# Charge and packing in an antibody Fv designed against RecX

A surface that mixes acidic, basic and nonpolar groups poses a difficult chemical problem: a binder must cover the nonpolar patches without stripping water from charges it cannot pair. The site studied here, on the regulatory protein RecX from Actinomycetota, was such a surface, with glutamates and arginines set among leucines and alanines, largely on helices. Single replacements in an antibody Fv were tried in turn, each on the running best. All structures were computed, as was every verdict on whether binding rose, fell or held, and none was measured.

Target sequence: MSDDAYEAALRALHHRDRTELEIEEQLRARGFSDDDCSRALETLRRTGLVDDERFARSRASSLSERGAGNTLIRARLAEAGVASDLVDGALDAVEEEVARARRIVERRGASPKTARYLYGKGFSDEAIRTVIAEDDSGELG

Starting design: VH: QVQLQQSRAELARPGASVKMSCKASGYLFTLLNMQWVKQRPGQALEWIGYINPRSGKTKNNQKFKDKATLTADKSSSTAYMQLSSLTSDDSAVYYCARSRGYFDYWGQGTTLTVSS VL: DIVLTQSPAILSVTPGDSVSLSCRASQSVSGFLHWYQQRSHESPRLLITYALFPASGIPSRFSGNGSGTDFTLNINSVETEDFGMYFCQQILRYPLTFGGGTKLEIK

Numbering is sequential along each chain and follows no antibody scheme. Binder residues carry the prefix VH or VL.

In the starting model, the VH loops engaged the target helix bearing E20, L21, E24 and E25. VL lay against a second target helix, from T71 to A78, and reached Y119 and D125.

## 1. VH Y102K

The first step put lysine in place of VH Y102, a CDR-H3 residue that only grazed target E79. Were the binder to take on this replacement, the predicted result would be a loss of binding. The variant could not be placed reliably on the target. Although lysine might have paired with the glutamate, the tyrosine was perhaps more useful in supporting its own loop.

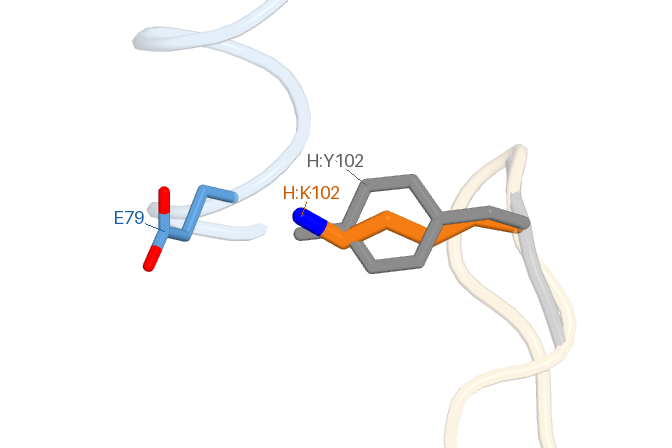
VH Y102K near target E79, with the variant laid onto the earlier pose, the old side chain in gray, the new in orange and the target in blue. In every panel, a dashed line is a polar contact in that particular model; the discussion ignores those that don't recur across predictions.

## 2. VH L28R

Arginine replaced VH L28 in CDR-H1, which packed against target E24, D34 and C37 and made a backbone hydrogen bond to E24. The variant showed reduced predicted binding, and its position on the target was uncertain. Despite the nearby acids, a compact nonpolar side chain probably fitted here better than a long, charged one.

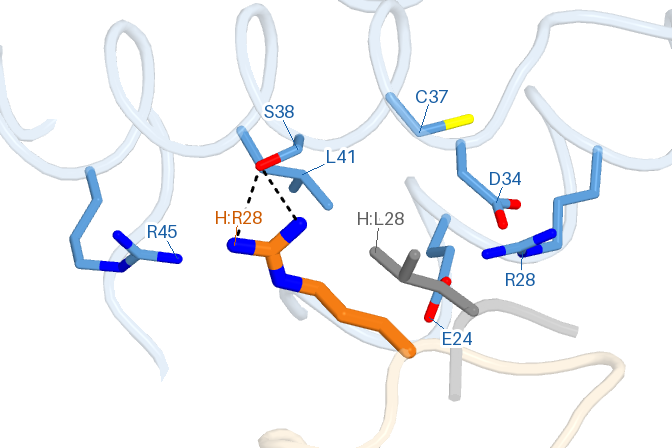
VH L28R with surrounding target residues, including E24, R28, D34, C37 and S38.

## 3. VH Y27E

The adjacent VH Y27, in marginal contact with target E24 and R28, was changed to glutamate. Placed in the running best, this replacement shifted computed binding unfavorably. No dependable model of the complex emerged, leaving it unclear whether the added charge or the missing tyrosine was responsible.

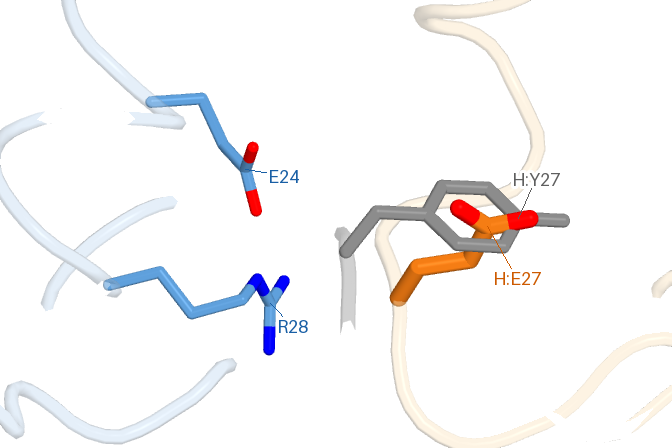
VH Y27E beside target E24 and R28.

## 4. VH R54F

VH R54 in CDR-H2 formed a salt bridge with target E20 while lying near the like charge of target R45. Were it to become phenylalanine, the expected result would be weaker binding. The modelling settled on no clear arrangement for this variant. Losing the salt bridge plausibly cost more than was recovered by removing the repulsion.

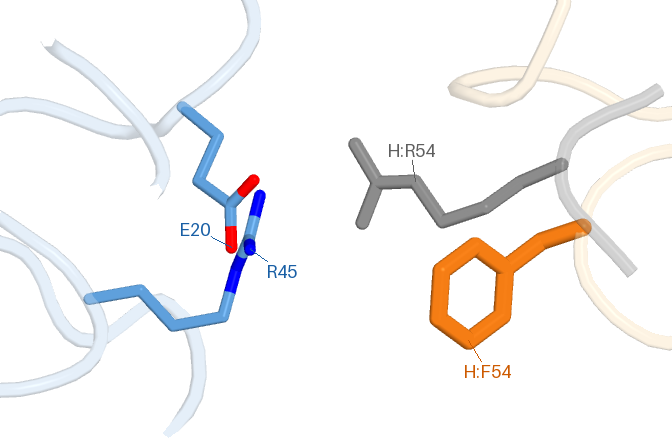
VH R54F with target E20 and R45.

## 5. VH Y27N

This step exchanged VH Y27, at the fringe of target E24 and R28, for the small, neutral asparagine. The variant showed poorer modelled binding and had no well-defined pose. Since asparagine and glutamate both fell short, charge alone seemed an unlikely explanation. The starting design remained the running best.

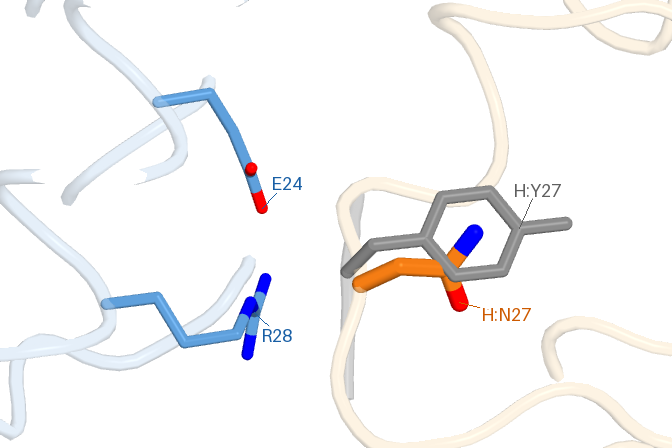
VH Y27N laid onto the earlier pose, near target E24 and R28.

## 6. VL R93N

Asparagine replaced VL R93, a CDR-L3 residue with no persistent target contact. In the running best, this shifted predicted binding favorably, and the replacement was carried forward. The asparagine made no lasting contact either, so direct interactions did not explain the gain. An effect on loop conformation or overall charge was possible.

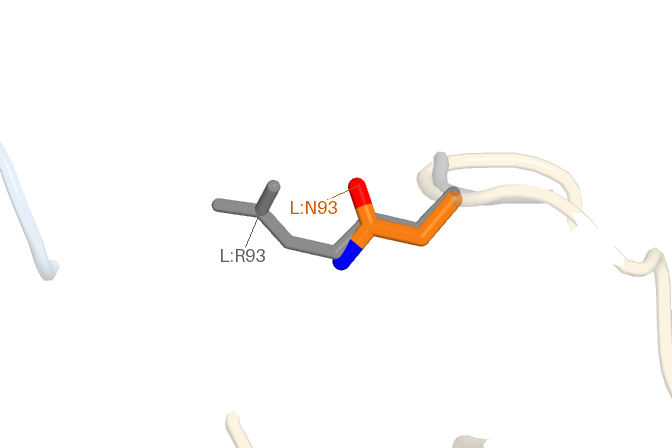
VL R93N, with the old binder laid onto the new pose and no target residue close enough to draw.

## 7. VH Y27F

Phenylalanine at VH Y27 removed only the hydroxyl from the side chain that brushed target E24 and R28. Were the binder to adopt it, the computed result would be a loss of binding. The new ring brushed the same residues. The comparison suggested a role for the hydroxyl, although the contacts did not reveal one.

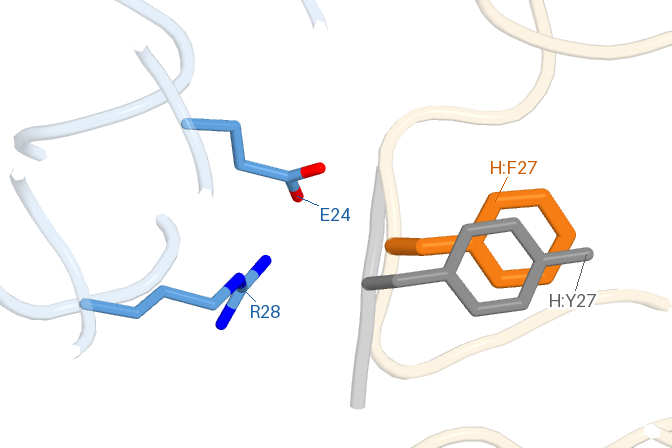
VH Y27F next to target E24 and R28.

## 8. VH R54E

Glutamate reversed the charge of VH R54, which paired with target E20 and sat close to target R45. The variant showed reduced predicted binding, and no trustworthy pose was found. An acid could in principle attract R45, but it would also repel E20. Together with the phenylalanine result, this suggested that the pairing with E20 mattered more.

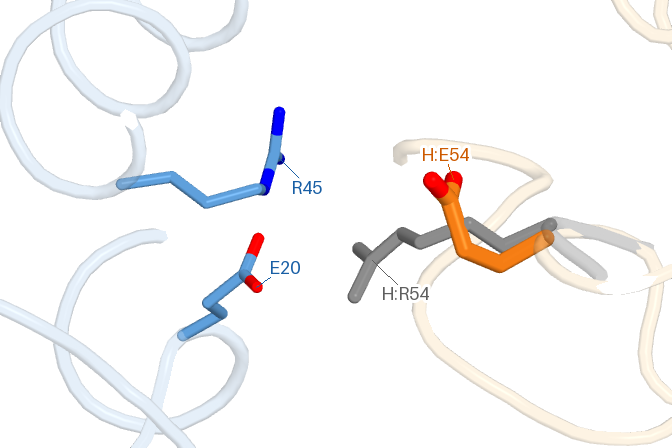
VH R54E laid onto the earlier pose, with target E20 and R45.

## 9. VL F32E

VL F32 in CDR-L1, which in the running best rested against target T71 and R74, was changed to glutamate. This replacement produced a large favorable shift in computed binding and was retained alongside VL R93N.

VL E32 formed a salt bridge with target R74, and the binder's pose shifted. VL Y50 gained packing against R74, while VL F53 recovered contacts with target T71 and L72 seen in the starting model. A carboxylate probably suited the arginine better than a phenyl ring had, and the added CDR-L2 packing may have contributed.

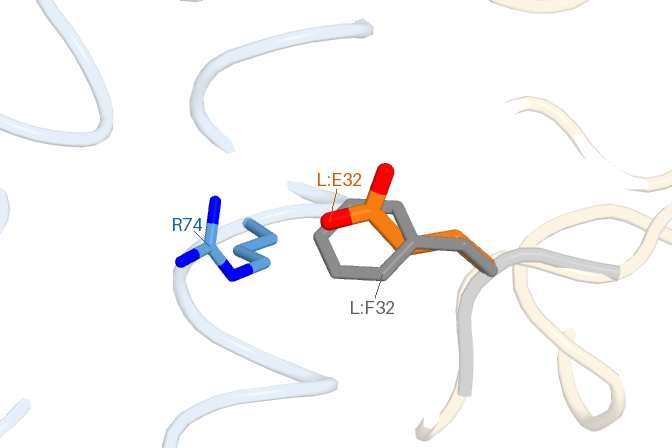
VL F32E and target R74, with the old binder laid onto the new pose.

## 10. VL Y50D

Aspartate replaced VL Y50, the CDR-L2 tyrosine now lying across target R74, A75 and A78. Were the binder to take on this change, the predicted result would be a severe loss of binding. The variant's placement was unresolved. Alanines offer nonpolar surface that a ring can cover and a short carboxylate cannot, and R74 already had an acidic partner, so the exchange probably sacrificed packing for little return.

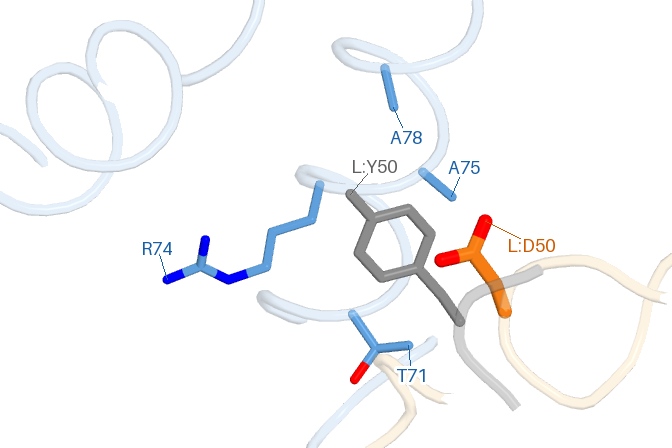
VL Y50D with target T71, R74, A75 and A78.

## 11. VH Y27D

VH Y27, still only skimming target E24 and R28, was changed to aspartate. The variant showed lower modelled binding. Aspartate kept the same faint contacts and formed no salt bridge with R28. Tyrosine had thus outperformed acidic, amide and aromatic alternatives, perhaps because its ring and hydroxyl together helped to shape CDR-H1.

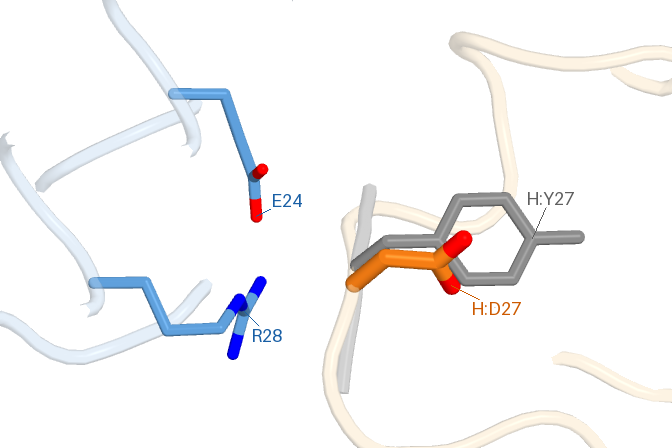
VH Y27D alongside target E24 and R28.

## 12. VH N52D

VH N52 in CDR-H2, which had no stable contact with the target, became the similarly sized aspartate. Introduced into the running best, the replacement moved predicted binding in a favorable direction and was kept. VH D52 likewise lacked a regular partner on the target, so the contacts left the gain unexplained. Its charge might have steadied nearby VH R54 or altered longer-range electrostatics.

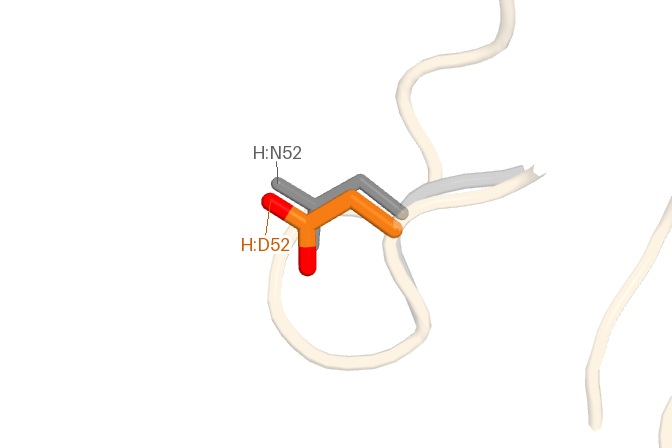
VH N52D, with no target residue near enough to be drawn.

## 13. VH L31Y

Tyrosine replaced VH L31, a CDR-H1 leucine nestled against target E20, L21 and E24. Were the binder to carry it, the expected result would be much weaker binding. The tyrosine nevertheless hydrogen-bonded to target E20 and R45 and packed against E20, L21 and L41, while the contact with E24 disappeared. Hydrogen bonds to surface charges must compete with water, and these probably failed to compensate for a bulkier ring disturbing the leucine's fit.

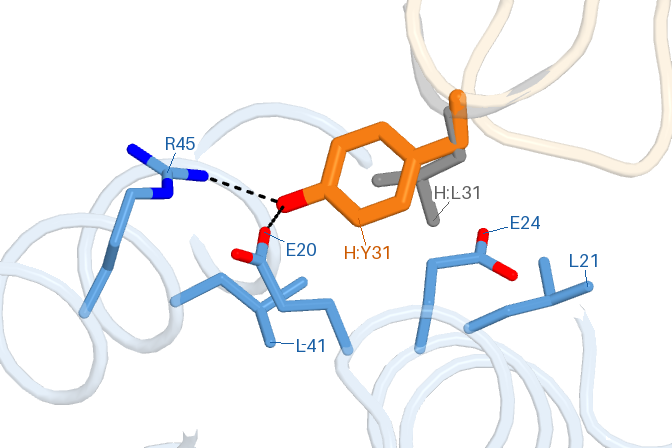
VH L31Y among target E20, L21, E24, L41 and R45.

## 14. VH R100Y

VH R100 in CDR-H3, which made a salt bridge with target E25 and a hydrogen bond to the backbone of target E79, was changed to tyrosine. The variant showed sharply reduced predicted binding and could not be positioned with confidence. Arginine had linked two separate segments of the target, a role that a neutral ring probably could not fill.

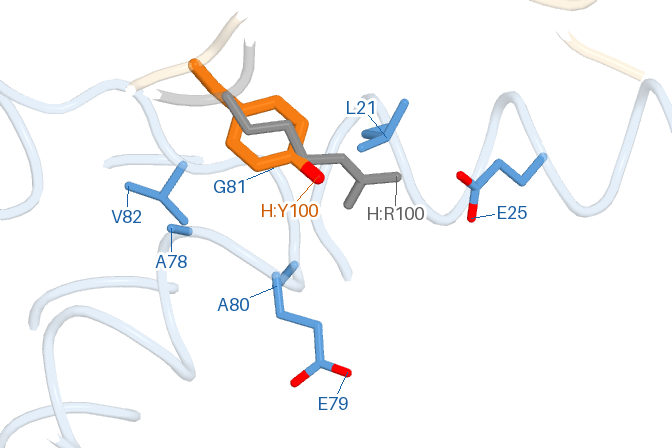
VH R100Y with target L21, E25 and the stretch from A78 to V82.

## The resulting design

The best design overall combined VL R93N, VL F32E and VH N52D. It was predicted to bind far better than the starting design, and its interface was modelled with confidence.

Final design: VH: QVQLQQSRAELARPGASVKMSCKASGYLFTLLNMQWVKQRPGQALEWIGYIDPRSGKTKNNQKFKDKATLTADKSSSTAYMQLSSLTSDDSAVYYCARSRGYFDYWGQGTTLTVSS VL: DIVLTQSPAILSVTPGDSVSLSCRASQSVSGELHWYQQRSHESPRLLITYALFPASGIPSRFSGNGSGTDFTLNINSVETEDFGMYFCQQILNYPLTFGGGTKLEIK

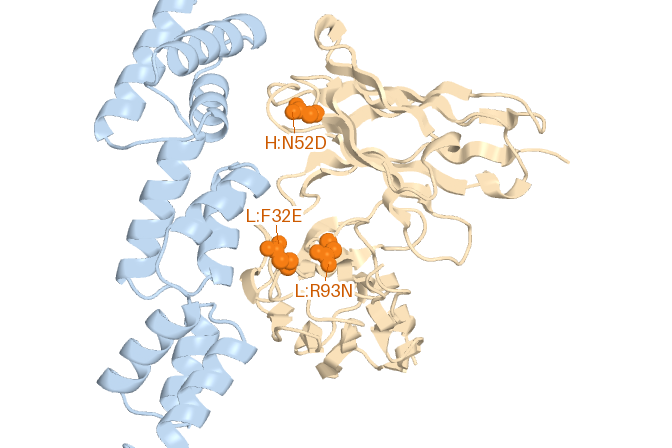
The whole final complex, with the target pale blue, the binder pale orange and the side chains that differ from the start as orange spheres.

## What the predictions favored

The predictions favored charges matched to individual partners: arginine at VH 54 for target E20, arginine at VH 100 for target E25 and the E79 backbone, and glutamate at VL 32 for target R74. Around these pairs, they favored leucines at VH 28 and VH 31 against the helix bearing target E24, and tyrosine at VL 50 over target R74, A75 and A78. VH L32, VL L52 and VL F53 supplied further packing but were never varied.

Outside the main contacts, the models preferred asparagine at VL 93 and aspartate at VH 52, and favored keeping the tyrosines at VH 27 and VH 102. Every retained replacement made the binder more negative, yet acids at VH 27, VH 54 and VL 50 lowered predicted binding, so net charge alone was a poor guide. On this evidence, the changes to avoid were breaking an existing salt bridge, exchanging a packing residue for a charge merely because an opposite charge lay nearby, and trading the compact fit of VH L31 for a larger, hydrogen-bonding ring.